Our starting design is a minibinder of 94 residues, set against the lipoyl-binding domain of the glycine cleavage system H protein from Acinetobacter baylyi.

Here is the target: LIVTGISDHAQDALGDLVYVEVPEVGSHMTAGTQAGVVESVKTASDIHAPVSGTVVEVNTALEDDPDFINDEPYGKGWIYKMK

And here is the binder: SHYYPVGDTRVKFEGITKEEVEELLKLFFKRVSEELKPYHFKMSQVLLKLADGEKVSKKEEKILEESANKLMEDEKLRREVQFFINLFEYLKNR

Co-folded model of the target and the binder:
Amino acid sequence: LIVTGISDHAQDALGDLVYVEVPEVGSHMTAGTQAGVVESVKTASDIHAPVSGTVVEVNTALEDDPDFINDEPYGKGWIYKMK
Amino acid sequence: SHYYPVGDTRVKFEGITKEEVEELLKLFFKRVSEELKPYHFKMSQVLLKLADGEKVSKKEEKILEESANKLMEDEKLRREVQFFINLFEYLKNR
């Protein structure tokens, strides 16, 4: 099981996030393709799959609280799990 | 509980099984050119030995490193090769 998010450096560079588009559970990803989007007040950035595989879980809490990525990028700010 | 960088993302490995490693390597194989397939095979042999709970020798570690470096010559593979290098470090140290 691979738990995926963005790094502390990436969240700091983007600033406060206001929207996160998570991938759909059951989606097949090819390494390097777009898995989702993170948006701050002034910019959006694609997030890319680290490896080829299947999405098995997404963090639905980010719908209401995208700032978990800013506050806890290695904790509550996880975005999706794949295998 | 280490986090590993892969491009602008980070990953954590939780309870990864040999079967999961086999499937990840199978998917990666589909992207590897015919010229580079021997290096995929060599890297896979080392990774699967570790995933099975066996120790690997210093020679085997060097084989993995050299095979990964060769695979990285294809720029399209760099992100995924970095992922497998990180998986190697995780499996070695768990």

Every structure and outcome we discuss is a model's prediction, untested by experiment.

The binder lays its second strand alongside a target strand, with binder R10, K12 and E14 making backbone hydrogen bonds to target G5, V3 and L1. Beside this pairing, binder V11, F13, L24 and F83 gather around a nonpolar patch formed by target I2, P50 and V51. The binder's first and fourth helices also reach the target loops around A31 and S52. Each step starts from the best design so far, which we call the working design.

## Step 1: Position 10

We begin with R to V at position 10, in the second strand, and the binder is predicted to underperform the starting design. The arginine lies against target G5, I6 and Y74 and hydrogen-bonds to the backbone of P73. With valine, the binder cannot be placed reliably, perhaps because so short a side chain cannot span that surface. We keep arginine.

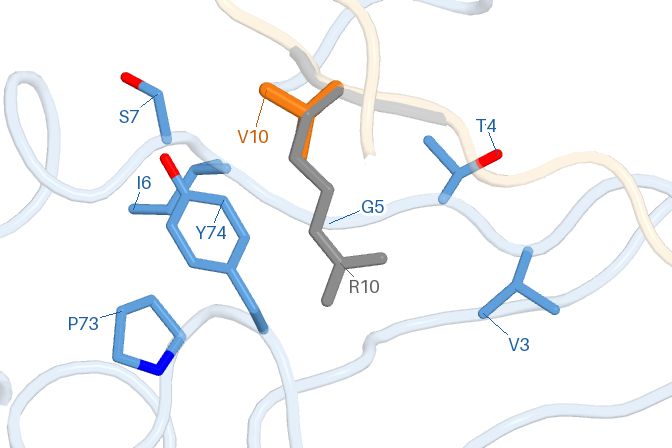
R to V at position 10, with the old side chain gray, the new one orange, and target residues including G5, I6, P73 and Y74 blue. Dashes in these pictures mark polar contacts in a single prediction; the discussion ignores those that don't recur across predictions.

## Step 2: Position 80

E to M at position 80, in the fourth helix, is expected to weaken binding greatly. Glutamate rests against target A31 and V51 and hydrogen-bonds to the backbone of S52. Methionine is a poor hydrogen-bond partner, which may matter here, but the new complex is too uncertain to inspect. Glutamate stays.

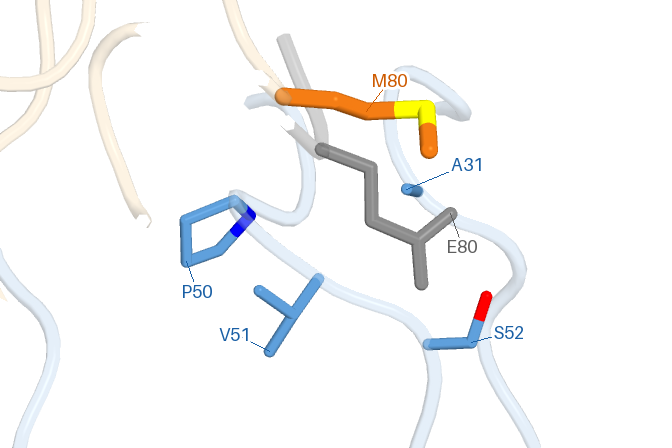
E to M at position 80, beside target A31, P50, V51 and S52.

## Step 3: Position 79

What R to M at position 79 does to predicted binding is strengthen it. From the fourth helix, arginine touches target P50, while methionine reaches both P50 and H48. Elsewhere, binder D8 gains contact with target A10. A flexible, uncharged side chain plausibly fits those rings better, and we carry M79 forward.

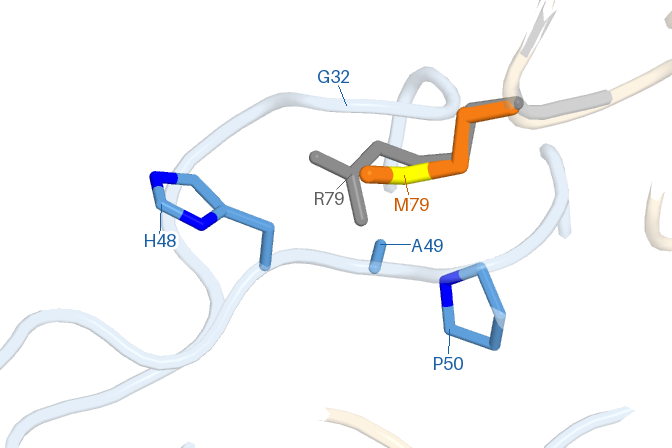
R to M at position 79, near target H48 and P50.

## Step 4: Position 13

The variant with F to V at position 13 shows a large loss in computed affinity. This second-strand phenylalanine meets target I2, and with valine no dependable arrangement emerges. Both residues are nonpolar, so the ring's size and shape probably matter. We retain phenylalanine.

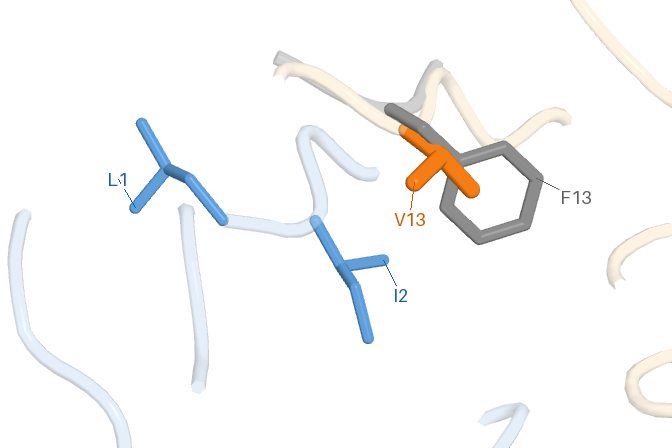
F to V at position 13, with target L1 and I2.

## Step 5: Position 9

The binder bearing T to I at position 9 is predicted to engage the target far less tightly than the working design does. Threonine, in the second strand, only grazes target G5, I6, S7, H48 and P50. The isoleucine variant has no trustworthy placement, and those faint contacts do not explain so large a loss. The substitution is set aside.

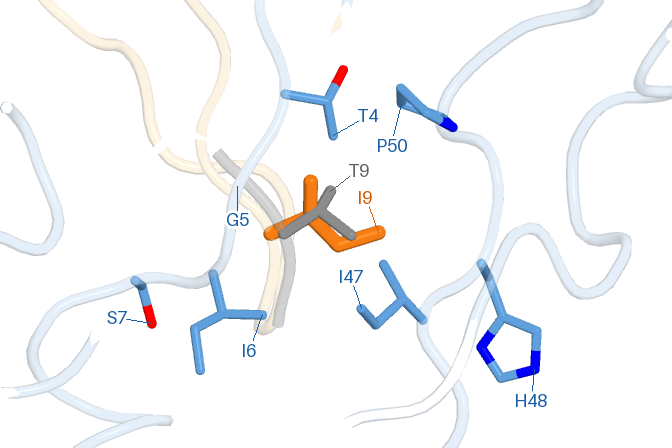
T to I at position 9, among target G5, I6, S7, H48 and P50.

## Step 6: Positions 9, 10 and 31

Now we assess T to I at position 9, R to W at position 10 and R to E at position 31 together. The binder is predicted to outperform the working design by a wide margin.

Binder I9 settles against target P50. Binder W10 keeps the hydrogen bonds to target G5 and P73, adds one to the I6 backbone, and spreads over a surface that now includes V3, T4 and W78. In the first helix, position 31 trades contact with target T30 for a hydrogen bond to S52. Binder E80 loses its own bond to that serine, while binder F84 meets target V51.

The broad tryptophan ring is a tempting explanation, but we cannot credit any substitution individually. Notice that the isoleucine that hurts alone is accommodated in this company. All three go forward.

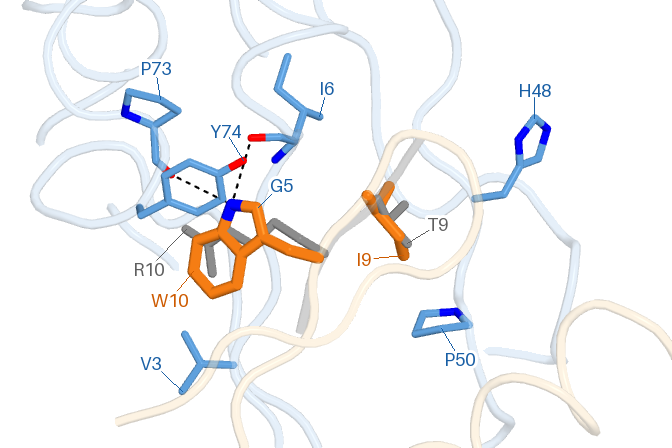
R to W at position 10 and T to I at position 9, with target V3, G5, I6, P50, P73 and Y74.

## Step 7: Position 45

Q to N at position 45 is expected to leave binding about as it is. Neither amide makes lasting contact with the target from this spot in the second helix, so shortening it presumably changes little. We keep glutamine.

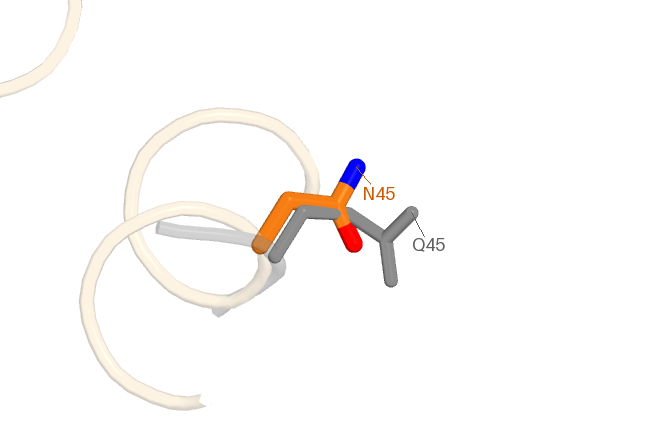
Q to N at position 45, with no target residue close enough to draw.

## Step 8: Position 16

What I to S at position 16 does to modelled binding is weaken it sharply. This loop isoleucine only brushes target L1 and I2, and serine makes no steady contact. Farther away, binder V6 and M79 lose target P50, and binder F83 loses target I2, despite new contacts at target L1 and T4. Isoleucine may therefore support the binder's nonpolar face in a way that small, polar serine cannot. It stays.

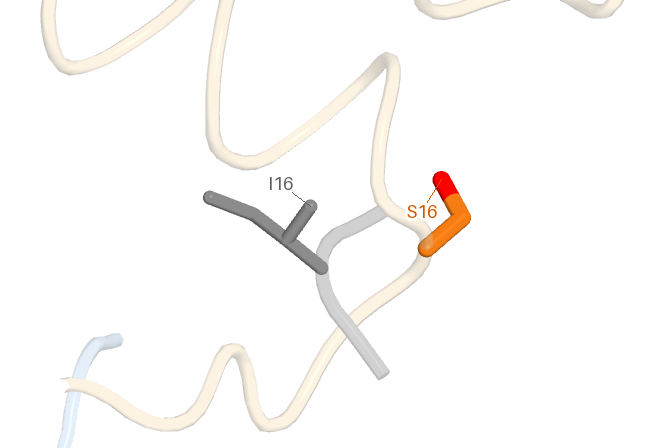
I to S at position 16, with the old binder laid onto the new pose and no target residue near enough to draw.

## Step 9: Position 15

With G to M at position 15, the computed result is a loss in affinity. Either loop residue merely skims target L1, so the contacts offer no explanation. The loop may need glycine's backbone freedom, and we leave glycine in place.

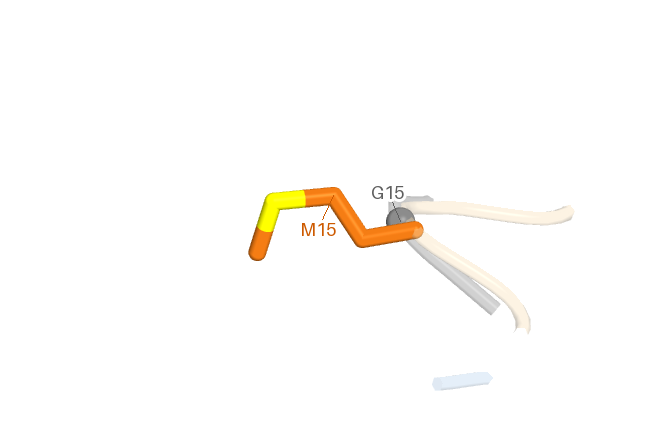
G to M at position 15, with no target residue within drawing range.

## Step 10: Position 27

The binder bearing L to H at position 27 is modelled to engage the target about as tightly as the working design does. From the first helix, both side chains touch target H28 and S52, and binder E80 regains its bond to the S52 backbone. This fairly polar edge seems to accept either residue. Leucine remains.

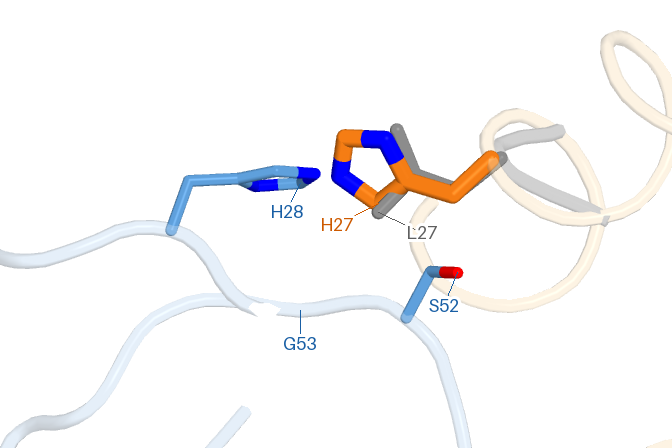
L to H at position 27, beside target H28, S52 and G53.

## Step 11: Position 27 again

We next assess L to F at position 27, and the binder is predicted to fall far below the working design. Phenylalanine meets target G32 and P50 instead of H28 and S52. Binder V6, E31 and F84 lose their respective contacts with target P50, S52 and V51. Since histidine is tolerated, the trouble may be a larger, wholly nonpolar ring shifting how the binder sits. We keep leucine.

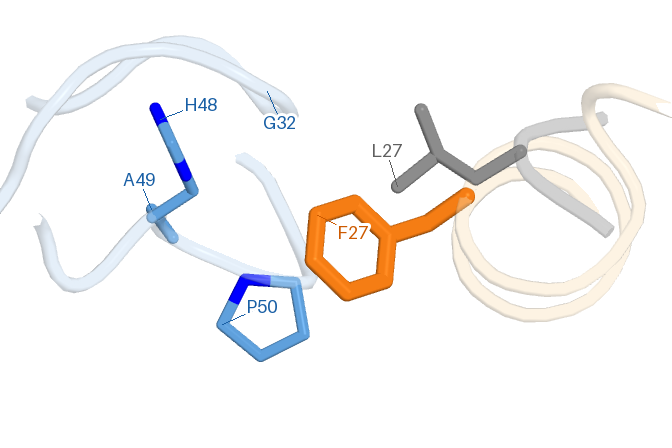
L to F at position 27, with the old binder laid onto the new pose, near target G32 and P50.

## Step 12: Position 24

L to W at position 24, in the first helix, is expected to improve binding. Tryptophan preserves leucine's contacts with target I2 and V51 and extends to target K83. Binder E20 also reaches that lysine, and binder W10 gains a backbone hydrogen bond with target T4, though binder F84 loses target V51. The larger ring probably helps by covering both the nonpolar patch and the lysine's hydrocarbon stem. W24 joins the working design.

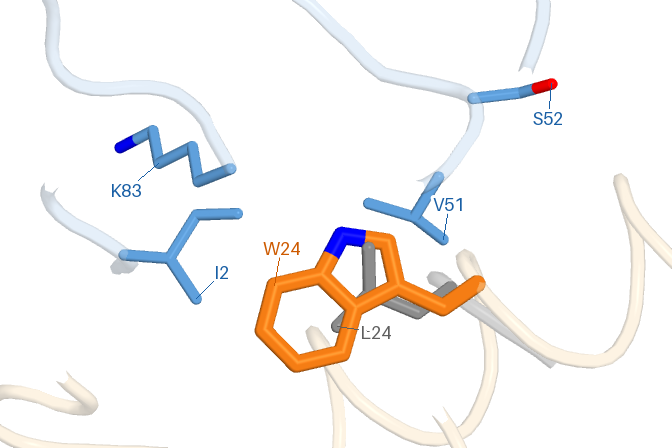
L to W at position 24, with target I2, V51, S52 and K83.

## Step 13: Position 3

What Y to R at position 3 does to predicted binding is leave it much the same. Both residues lie against target Y74 and hydrogen-bond to its backbone, so this loop position apparently needs no ring. Binder V6 loses target P50 and binder E31 loses its bond to target S52, without evident net cost. Tyrosine stays.

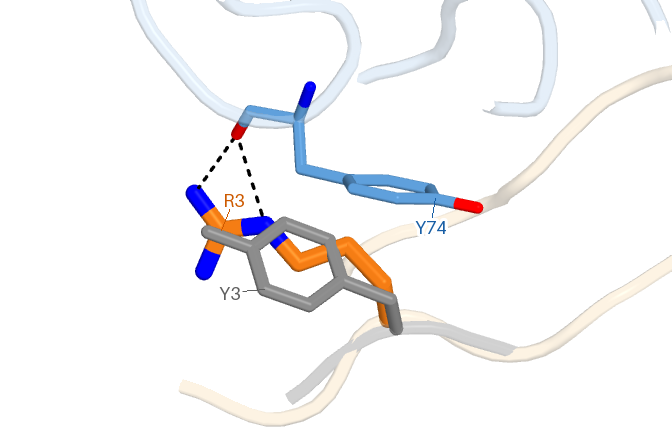
Y to R at position 3, next to target Y74.

## Step 14: Position 31

The variant with E to K at position 31 shows essentially no change in computed affinity. Glutamate's hydrogen bond to target S52 gives way to one between lysine and the backbone of target A31. With a polar partner available to each, the sign of the charge seems unimportant. We retain glutamate.

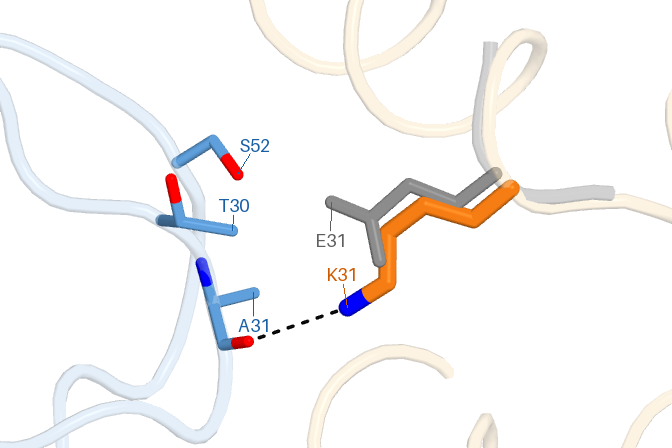
E to K at position 31, near target T30, A31 and S52.

## Step 15: Positions 13, 80 and 83

Here the binder bears F to L at position 13, E to D at position 80 and F to M at position 83. It is predicted to engage the target far less tightly than the working design does.

Binder L13 still reaches target I2, but the shorter D80 loses target V51 and scarcely meets A31. Binder M83 keeps target P50 while giving up I2 and V51. Thinner coverage of the nonpolar patch is a likely cause, though we cannot divide the blame. None is kept.

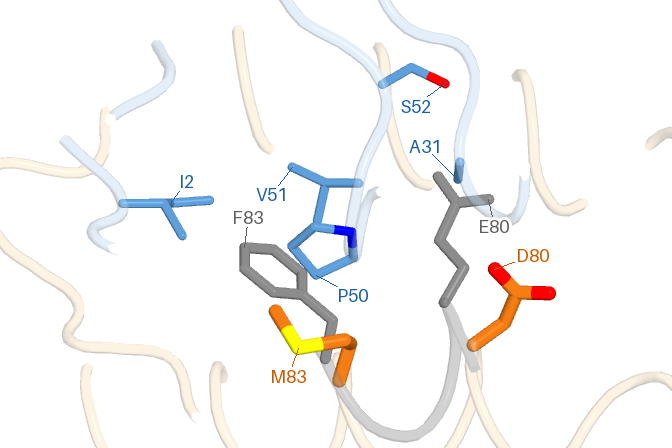
F to M at position 83 and E to D at position 80, with target I2, A31, P50 and V51.

## Step 16: Positions 10, 24 and 27

We assess W to Y at position 10, W to I at position 24 and L to D at position 27, and the binder is predicted to underperform the working design badly.

Binder Y10 keeps the backbone pairing with target G5 but loses V3 and W78. Binder I24 holds target V51 without I2 or K83, and binder D27 hardly reaches target S52. The smaller side chains seem to leave too much surface uncovered, although their effects are not separated here. The working design stands.

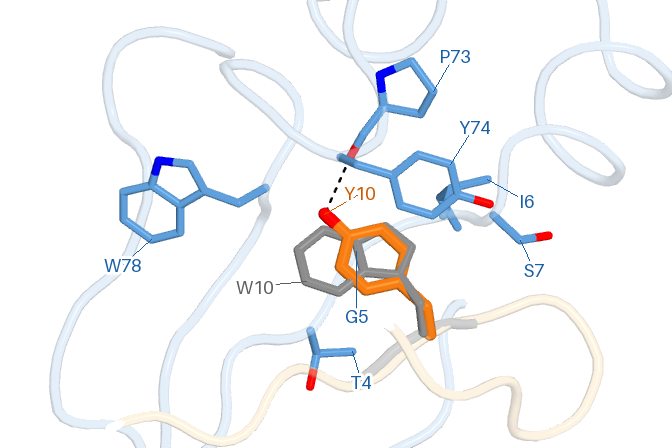
W to Y at position 10, among target G5, I6, P73, Y74 and W78.

## Step 17: Position 6

V to L at position 6, in the first strand, is expected to leave binding roughly unchanged. Either side chain rests against target P50, although binder F83 loses its contact with that proline. The extra carbon appears to offer no net benefit, so valine stays.

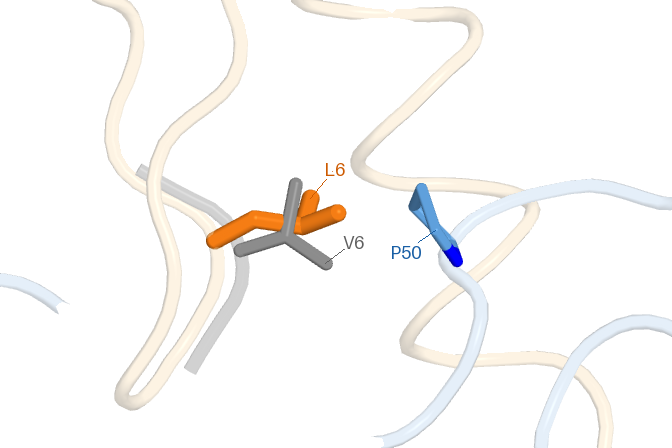
V to L at position 6, beside target P50.

## Step 18: Positions 10, 24 and 31

This variant combines W to R at position 10, W to L at position 24 and E to K at position 31, and shows a large loss in computed affinity.

Binder R10 lacks tryptophan's contacts with target T4 and W78, binder L24 falls short of target K83, and binder K31 makes only glancing contact. Since K31 alone is neutral in step 14, suspicion falls on removing the tryptophans. The variant also puts binder I9 beside R10 again, the pairing that fares poorly in step 5. We adopt none of these substitutions.

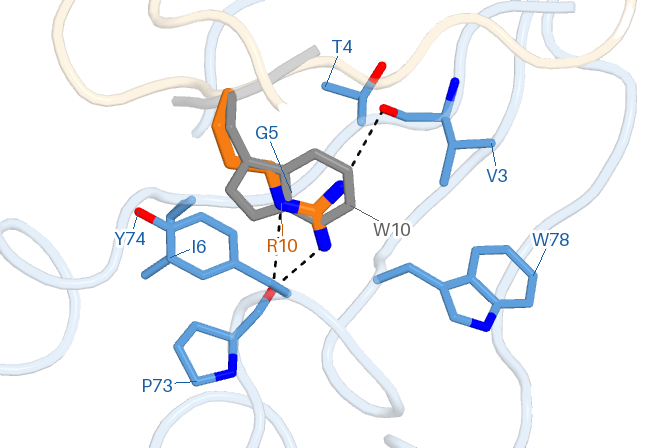
W to R at position 10, with target V3, T4, G5, P73, Y74 and W78.

## Step 19: Position 14

The binder bearing E to L at position 14 is predicted to engage the target about as tightly as the working design does. Leucine preserves the backbone hydrogen bond with target L1 and the contact with V3, and also leans against L1. This second-strand position probably contributes mostly through its backbone. Glutamate stays.

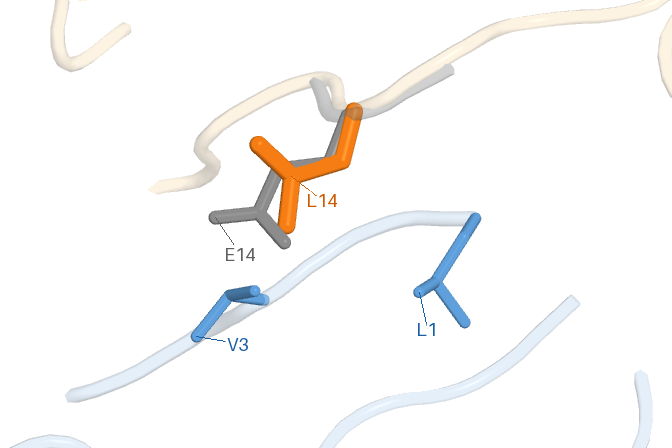
E to L at position 14, alongside target L1 and V3.

## What this target wants

The best design overall is the one from step 12, predicted to bind far better than the start. It carries T to I at position 9, R to W at position 10, L to W at position 24, R to E at position 31 and R to M at position 79.

Here is its sequence: SHYYPVGDIWVKFEGITKEEVEEWLKLFFKEVSEELKPYHFKMSQVLLKLADGEKVSKKEEKILEESANKLMEDEKLRMEVQFFINLFEYLKNR

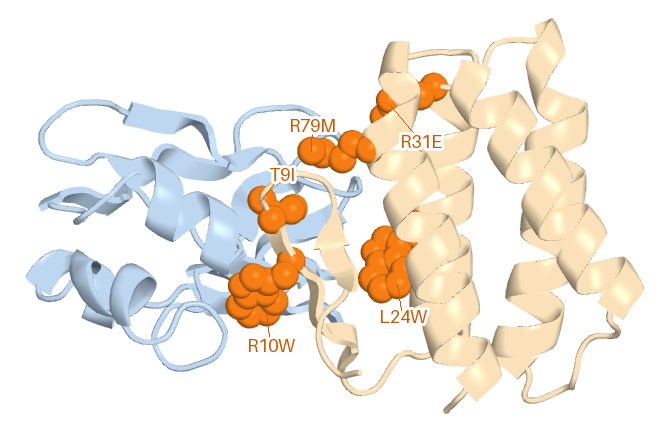
The whole final complex, with the target pale blue, the binder pale orange, and side chains that differ from the start as orange spheres.

The predictions favor a binder that pairs its backbone with the target strand through positions 10, 12 and 14, then surrounds that pairing with broad nonpolar side chains. Tryptophan at binder position 10 covers the surface around target P73, Y74 and W78, though its support comes from combined substitutions. Tryptophan at 24 and methionine at 79 each help as single substitutions, the first spanning target I2, V51 and K83, the second meeting target H48 and P50.

They also favor keeping binder F13 and F83 over the nonpolar patch, with the evidence for F83 less direct, along with glutamate at 80 and the loop residues G15 and I16. There is more freedom at binder positions 3, 6, 14, 31 and 45, and position 27 accepts leucine or histidine.

What the predictions discourage in the binder is valine at 10 or 13, methionine at 15 or 80, serine at 16, phenylalanine at 27, and isoleucine at 9 while arginine occupies 10. They also argue against shrinking several of the side chains that cover the target at once, especially around its I2, P50 and V51.